Computed swaps at the interface between calmodulin and a two-helix minibinder

Calmodulin, a calcium-sensing protein, poses a mixed chemical problem. The surface considered here offers greasy pockets lined with methionine, phenylalanine, leucine and valine, yet many glutamates and aspartates surround them. A binder must therefore bury nonpolar side chains while coping with dense negative charge. The starting binder was a 63-residue minibinder with two interface helices, the first rich in arginine. All structures and outcomes below are model predictions, so real binding effects could differ from those described. Whether any of these designs binds calmodulin is unknown.

Target sequence (calmodulin): MAEHLSEEQIAEFKEAFSLFDKDGDGSITTKELGTVMRSLGQNPTEAELQDMVNEIDADGDGTIDFPEFLTMMARKMKDTDSEEEIKEAFRVFDKDGNGFISAAELRHVMTNLGEKLSDQEVEEMIREADTDGDGQINYDEFVRMMMSK

Starting binder sequence: SRRRRRRRIIRRLWRALVFAVRMRRPYRRLRAEPGGDPEEAASYLLGFVTALLIIERLRRRLQ

Folding the sequences together gives this model.
Amino acid sequence: MAEHLSEEQIAEFKEAFSLFDKDGDGSITTKELGTVMRSLGQNPTEAELQDMVNEIDADGDGTIDFPEFLTMMARKMKDTDSEEEIKEAFRVFDKDGNGFISAAELRHVMTNLGEKLSDQEVEEMIREADTDGDGQINYDEFVRMMMSK
Amino acid sequence: SRRRRRRRIIRRLWRALVFAVRMRRPYRRLRAEPGGDPEEAASYLLGFVTALLIIERLRRRLQ
């Protein structure tokens, strides 16, 4: 049940689902999961792919439909929406523990996730949160951005 | 307006990034633990990959 997701969040997950469901039949197979995950630089085992389907697939047909996918994503989102979870995320970015996220720290985290940001992307992301204009993001700015409507 | 749309995309990119960060740690922890539930770990991996797809889509919209 996706009762805590905004319409915007639902649309984002539907777009992601469509990228897994390449033939558009409304179902994601382990093959489609594996293909997409490998394109993103992940290397799941066949057992891991089967475990994903087993965890989500309530009716046991061996595939994931969109309602099942959305229900799982909503559960994961609910687990991470608290202010305590936002603080933990900030600590991942603020490796020095100095209370700020720099452009270098943002780039470092994204690289560790397998995403190589351009200089322009880093600048835009920092600027969106940085109300002081000093090129860094403090905790209050981060929380405000994460919890804004 | 185009400026308002771009700012919205950047905020979504931040949220997708934070979601990815939040999914990766439990996945790694559960995978490393001797008694870790493999289906629970796999659900975090799926969340992580979903976040990466959203990030890539949003990045394309910024170009």
């Amino acid at each position: 049940m996706a009762e805590h997701l905004s319409e915007e969040q639902i649309a984002e997950f539907k777009e992601a689902f469509s990228l897994f469901d390449k033939d558009g039949d409304g179902s994601i197979t382990t093959k489609e999961l594996g293909t997409v995950m490998r394109s993103l630089g992940q290397n799941p085992t066949e057992a891991e792919l089967q475990d994903m389907v087993n965890e989500i697939d309530a009716d046991g047909d061996g595939t994931i439909d969109f309602p099942e996918f959305l229900t799982m994503m909503a559960r994961k989102m609910k687990d991470t929406d608290s202010e305590e979870e936002i603080k933990e995320a900030f600590r991942v970015f603020d490796k020095d523990g100095n209370g700020f996220i720099s452009a270098a720290e943002l780039r470092h985290v994204m690289t560790n996730l397998g995403e190589k940001l351009s200089d322009q992307e880093v600048e835009e992301m920092i600027r969106e949160a940085d109300t002081d204009g000093d090129g860094q993001i403090n905790y209050d700015e981060f929380v405000r951005m994460m919890m804004s409507k | 307006s185009r400026r308002r749309r771009r700012r919205r995309i950047i905020r979504r990119l931040w949220r997708a990034l934070v979601f990815a960060v939040r999914m990766r740690r439990p996945y790694r922890r559960l995978r490393a633990e001797p008694g870790g539930d493999p289906e629970e770990a796999a659900s975090y991996l799926l969340g992580f990959v979903t976040a990466l797809l959203i990030i890539e889509r949003l990045r394309r919209r910024l170009q």

Each variant was compared with the reference, meaning the best design up to that point.

The first variant carried two swaps in the binder's first helix, R15K and P26R. Predicted binding was stronger, and the variant became the reference. R15 had hydrogen-bonded to target S148, including its backbone; K15 kept the backbone bond and also lay against M145's neighbour, M146. P26 had made no steady contact, whereas R26 formed a salt bridge with E85 and a hydrogen bond to the backbone of D79. The added positive charge probably suited this acidic edge, though the two swaps were not separated.

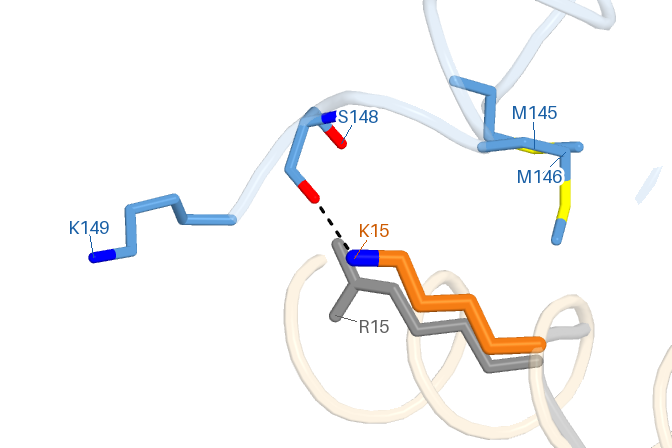
Close-up of R15K, with the old side chain in gray, the new one in orange and target residues M145, M146, S148 and K149 in blue. Only one of the repeated predictions is pictured each time, with dashes for its possible hydrogen bonds; the text goes by what most predictions agree on, which may be fewer bonds.

The next variant combined R6H in helix 1 with L46E in helix 2. It was predicted to diminish binding, and the reference stayed. L46 had sat among target F20, M37, M52, F69, M72 and M73; E46 kept only M52 and M72 and added L33. H6 replaced a salt bridge to E124 with a hydrogen bond. A charged side chain in a greasy pocket is a likely reason for the loss, but R6H may have contributed.

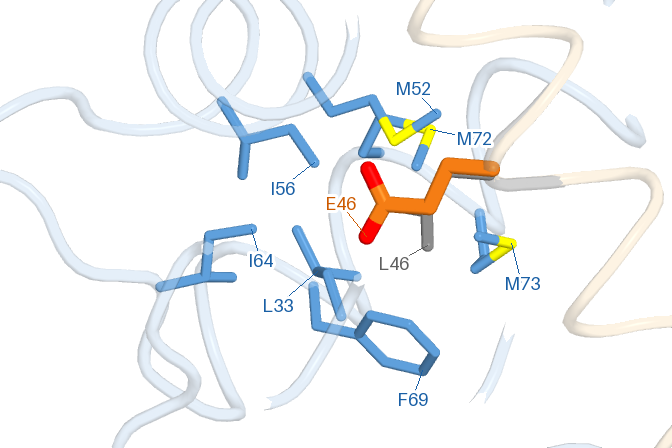
Close-up of L46E, with target residues L33, M52, I56, I64, F69, M72 and M73.

L13K, in helix 1, was then paired with A42L, in helix 2. The modelled interaction was essentially unchanged, so neither swap was kept. K13 still touched target M125 and gained a salt bridge with E121. L42 exchanged the D51 contact of A42 for V53 and I56, while holding M52. Elsewhere, R26 lost its hydrogen bond to D79, which may have offset these gains.

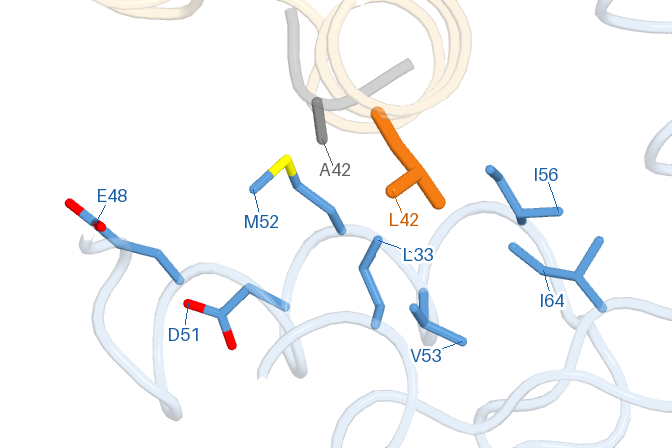
Close-up of A42L, with target residues L33, E48, D51, M52, V53, I56 and I64.

Two helix 1 swaps followed, V21M and M23S. Predicted binding stayed about level, and the reference was retained. V21 had touched only target V92; the longer M21 reached A89, V92, F93 and V109. S23, however, lost the contact M23 had made with K76, and binder R22 lost a salt bridge with E88. Wider nonpolar contact at one position may have been balanced by losses at others.

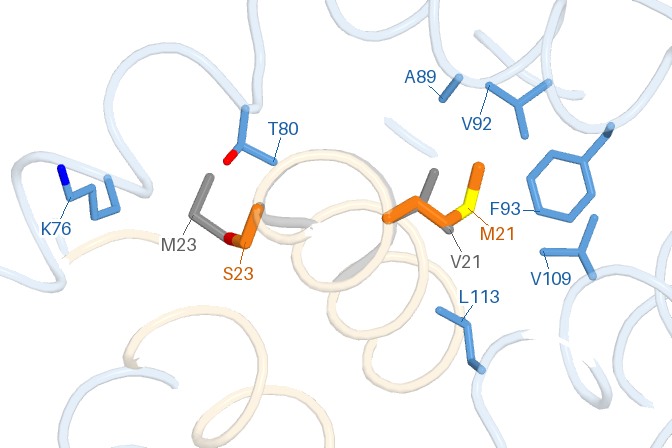
Close-up of V21M and M23S, with target residues K76, T80, A89, V92, F93, V109 and L113.

R12N and R26F, both in helix 1, came next. The pair was expected neither to help nor to hurt, and was not carried forward. N12 hydrogen-bonded to target E8 where R12 had a salt bridge with E12, which binder R57 now engaged instead. F26 made only slight contact with T80 and E85, giving up the polar bonds of R26. The new partner for E12 may have softened the loss of charge.

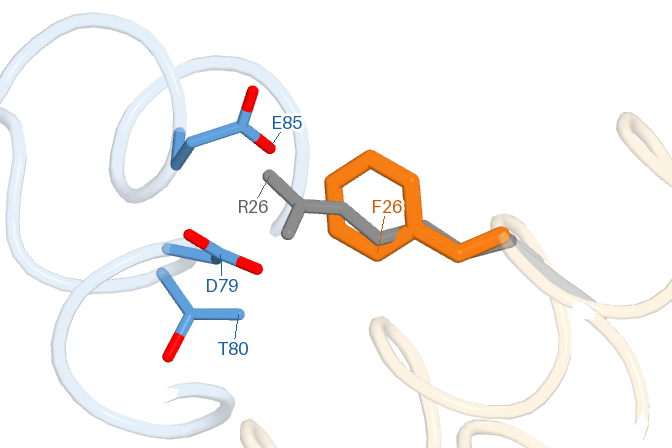
Close-up of R26F, with target residues D79, T80 and E85.

In helix 2, E39R was combined with L58F. The complex was predicted to be about as stable as before, and the reference did not change. E39 had sat against D51, N54 and E55, its negative charge close to the two acids. R39 kept those neighbours and formed a salt bridge with E55, while F58 settled against E12, which L58 had met only lightly. The better charge match brought no predicted gain, and the contacts do not clearly show why.

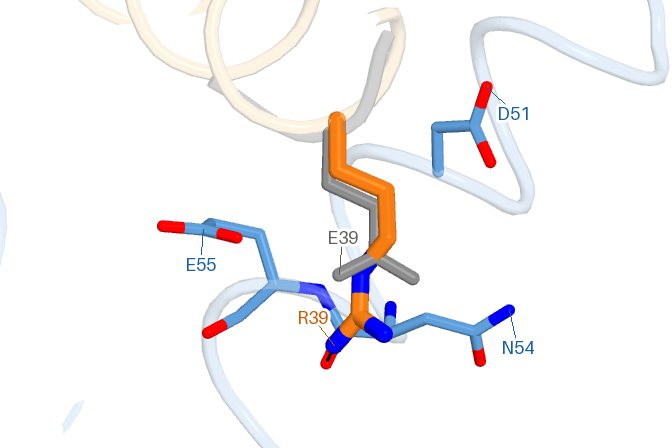
Close-up of E39R, with target residues D51, N54 and E55.

R24F in helix 1 was tried with T50L in helix 2. Predicted binding was far weaker, and both swaps were dropped. R24 had hydrogen-bonded to target N112, including its backbone; F24 made no steady contact. L50 kept F69 and M73 but traded F13 for F20. Losing the polar anchor at N112 is a plausible cause, although T50L could have shared in the damage.

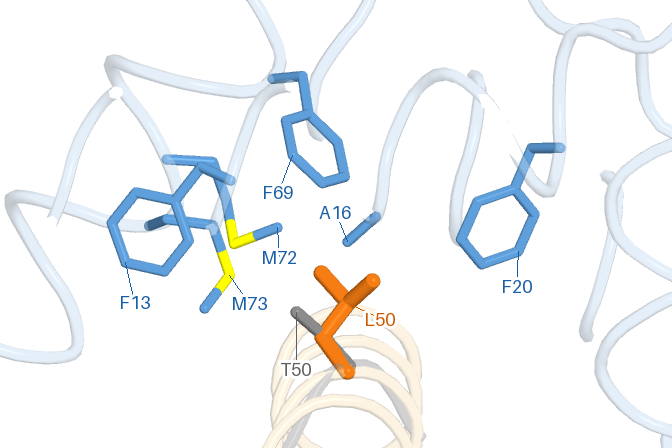
Close-up of T50L, with target residues F13, A16, F20, F69, M72 and M73.

The following variant joined R7S in helix 1 to L53I in helix 2. It was predicted to bind about as well as the reference, which remained in place. S7 replaced a salt bridge to target E128 with a hydrogen bond. I53 kept A16, L19, F20 and L40, losing only V36 from the set L53 had touched. Leucine and isoleucine are similar in size and greasiness, which fits the small effect.

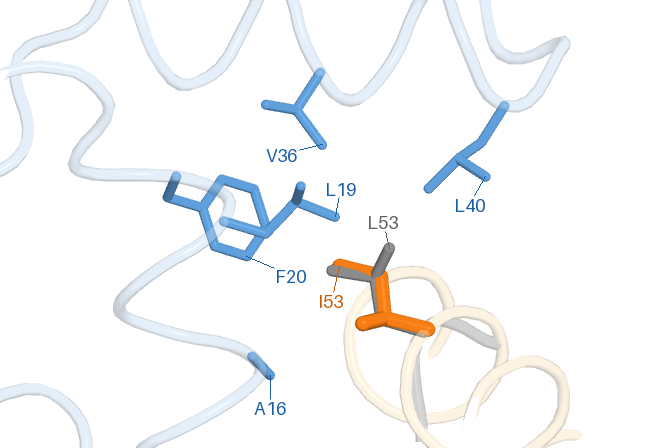
Close-up of L53I, with target residues A16, L19, F20, V36 and L40.

R12A and R31K were both made in helix 1. The modelled interaction held roughly steady, and neither was adopted. A12 made no steady contact, ending the salt bridge of R12 with target E12, but binder R57 and R61 both formed salt bridges with that glutamate. K31 preserved the salt bridge of R31 with E48. The other arginines may have compensated for the missing charge at position 12.

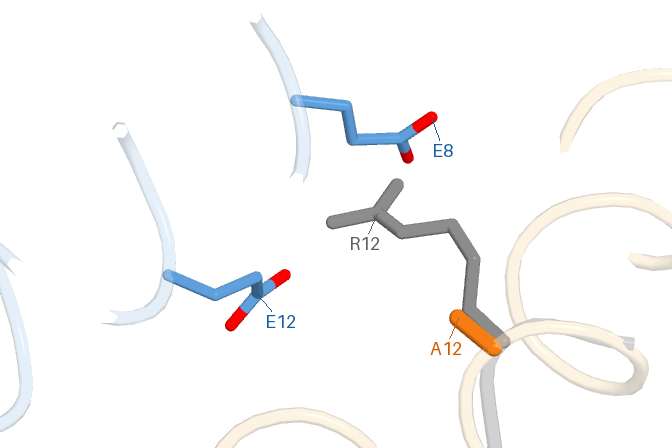
Close-up of R12A, with target residues E8 and E12.

E39R was then tested alone in helix 2. Predicted binding was again nearly unchanged, and E39 stayed in the reference. R39 lay against the same D51, N54 and E55, this time without a salt bridge. Elsewhere, R26 lost its hydrogen bond to D79 and L46 lost contact with F69. Reversing the charge here seems to be tolerated in the model, not rewarded.

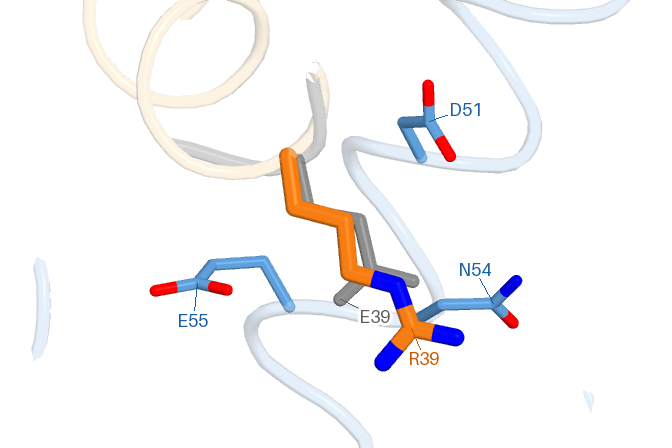
Close-up of E39R on its own, with target residues D51, N54 and E55.

R26S in helix 1 was paired with Y44W in helix 2. No real change in binding was predicted, and the reference stood. S26 lost both the salt bridge to target E85 and the hydrogen bond to D79. W44 kept the K76 contact of Y44 and added T80. The larger aromatic surface may have made up for some of the polar contact lost at position 26.

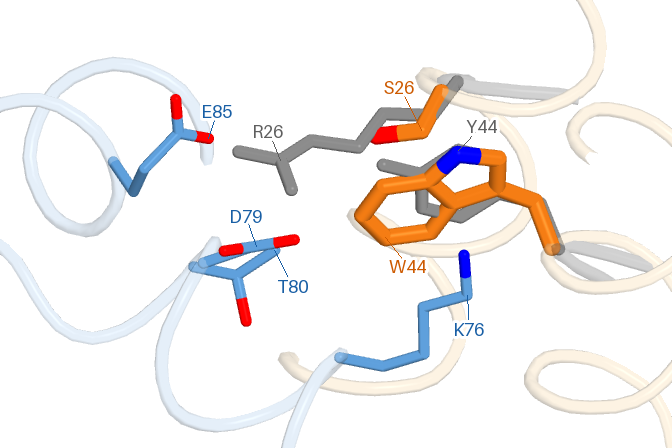
Close-up of Y44W and R26S, with target residues K76, D79, T80 and E85.

A single helix 2 swap, I54N, came next. It left the predicted strength much the same, and I54 was kept. I54 had rested against target E12 and F13; the polar N54 made only light contact with E12, F13 and A16. The nonpolar contact at this position may therefore have contributed little to the prediction.

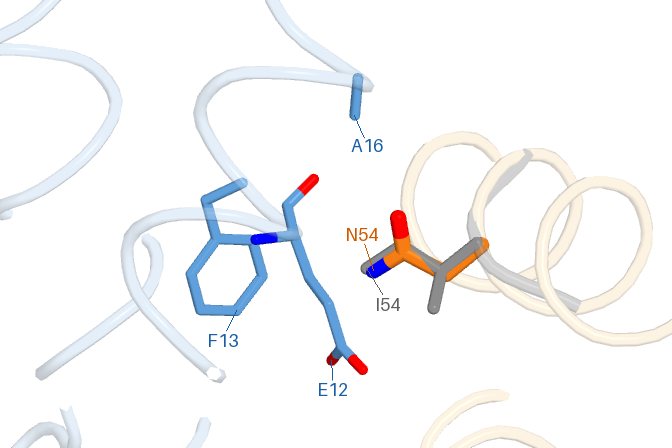
Close-up of I54N, with target residues E12, F13 and A16.

E40R, also alone in helix 2, reversed another charge. Binding was predicted to be about equal, and the swap was not carried forward. Both E40 and R40 met target E55 and K76 only lightly. With an acid and a base both nearby, either charge may find a partner and a repeller.

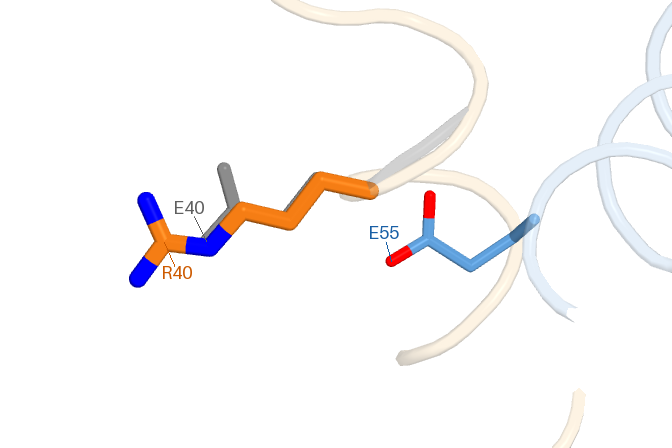
Close-up of E40R, with target residue E55.

Two more helix 1 swaps were combined, R22E and R24V. They were predicted to destabilize the complex, so the reference was unchanged. R22 had formed salt bridges with target E85 and E88; E22 instead placed a negative charge close to E85, though it hydrogen-bonded to the backbone of A89. V24 made no steady contact, losing the hydrogen bonds of R24 to N112. Charge repulsion and the lost polar anchor are both plausible causes, and this variant cannot separate them.

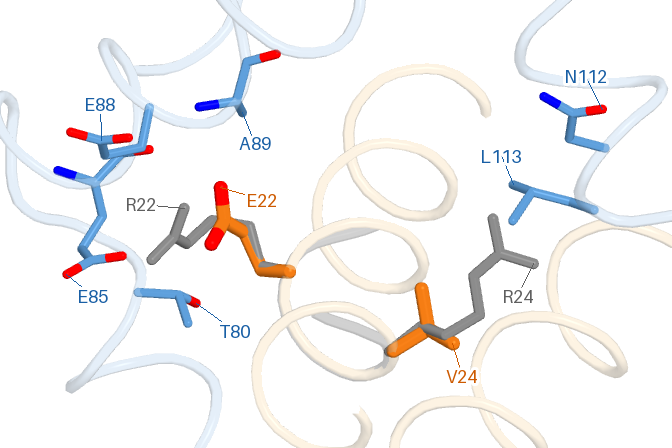
Close-up of R22E and R24V, with target residues T80, E85, E88, A89, N112 and L113.

In helix 2, L46I was joined with L53E. The variant was expected to hurt binding, and neither swap was retained. I46 kept target M37, M52 and M72 and gained I56, but lost F20, F69 and M73. E53 kept A16 and L19 while losing F20, V36 and L40. Placing a charge among nonpolar residues probably mattered, but the share due to L46I is unknown.

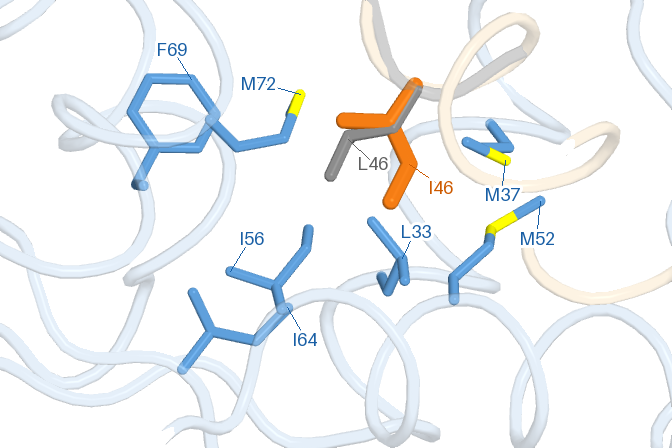
Close-up of L46I, with target residues L33, M37, M52, I56, I64, F69 and M72.

L17V was made alone in helix 1. It was predicted to boost binding and became the reference. V17 still touched target F93 and M110, as L17 had, while binder A20 and V21 both gained contact with L113. Binder R25 lost its salt bridge with E88. The smaller side chain may have let its neighbours fit better, but the contacts only partly explain the gain.

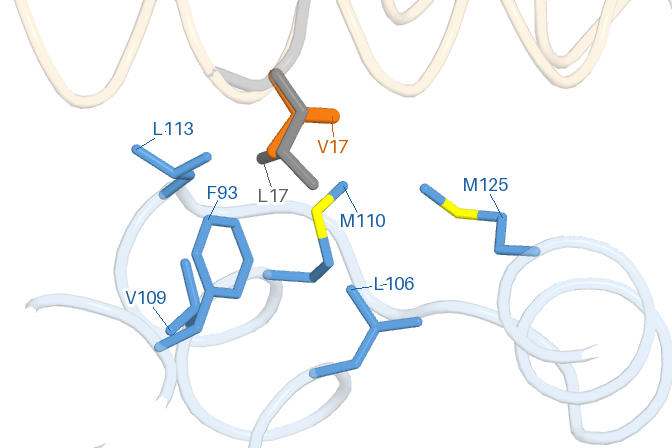
Close-up of L17V, with target residues F93, L106, V109, M110, L113 and M125.

The last variant paired R22L in helix 1 with E56Q in helix 2. The modelled interaction got stronger, and both swaps were carried forward. R22 had a salt bridge with target E85 and lay against T80, E85 and A89; L22 gave up the salt bridge but touched all three and E88. E56 had held its negative charge close to E115, whereas Q56 hydrogen-bonded to it. Removing that repulsion may have helped, though the benefit cannot be assigned to either swap.

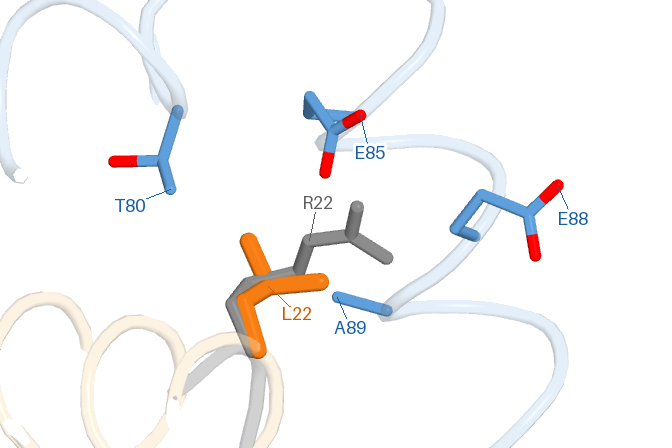
Close-up of R22L, with target residues T80, E85, E88 and A89.

This last variant was the overall best, with predicted binding far stronger than that of the starting design. It carried R15K, L17V, R22L, P26R and E56Q.

Final binder sequence: SRRRRRRRIIRRLWKAVVFAVLMRRRYRRLRAEPGGDPEEAASYLLGFVTALLIIQRLRRRLQ

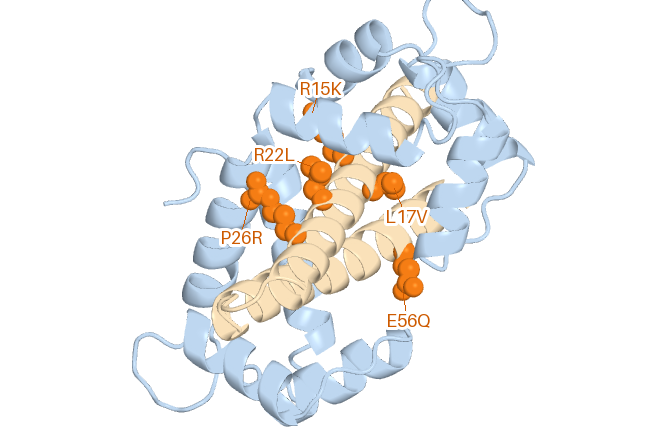
The whole final complex, with the target in pale blue, the binder in pale orange and the side chains that differ from the start as orange spheres.

Taken together, the predictions favor a binder that fills calmodulin's greasy pockets and answers its acidic rim selectively. In helix 2, positions 46 and 53 call for nonpolar side chains: both variants that put a glutamate at one of them were predicted to be weaker, though each carried a second swap. Leucine or isoleucine seemed to serve at 53. In helix 1, W14 filled a pocket formed by F93, L106, M125, I137, F142 and M145 in the final model, but it was never varied. Valine was favored over leucine at 17, the clearest single-swap lesson. Position 24 appears to want an arginine that can hydrogen-bond to N112, since both nonpolar replacements accompanied predicted losses. At 22, leucine appeared in a stronger variant and glutamate in a weaker one, so a negative charge facing E85 is best avoided. Glutamine at 56 and lysine at 15 came with gains, but in pairs that leave their own effects uncertain. Positive charge near the acidic rim was useful in places, yet not every such contact mattered: changes at 12 and 26 were tolerated in their pairs, as was charge reversal at 39 and 40. The predictions therefore favor protecting the nonpolar core and the N112 contact first, and avoiding new negative charge beside the target's acids.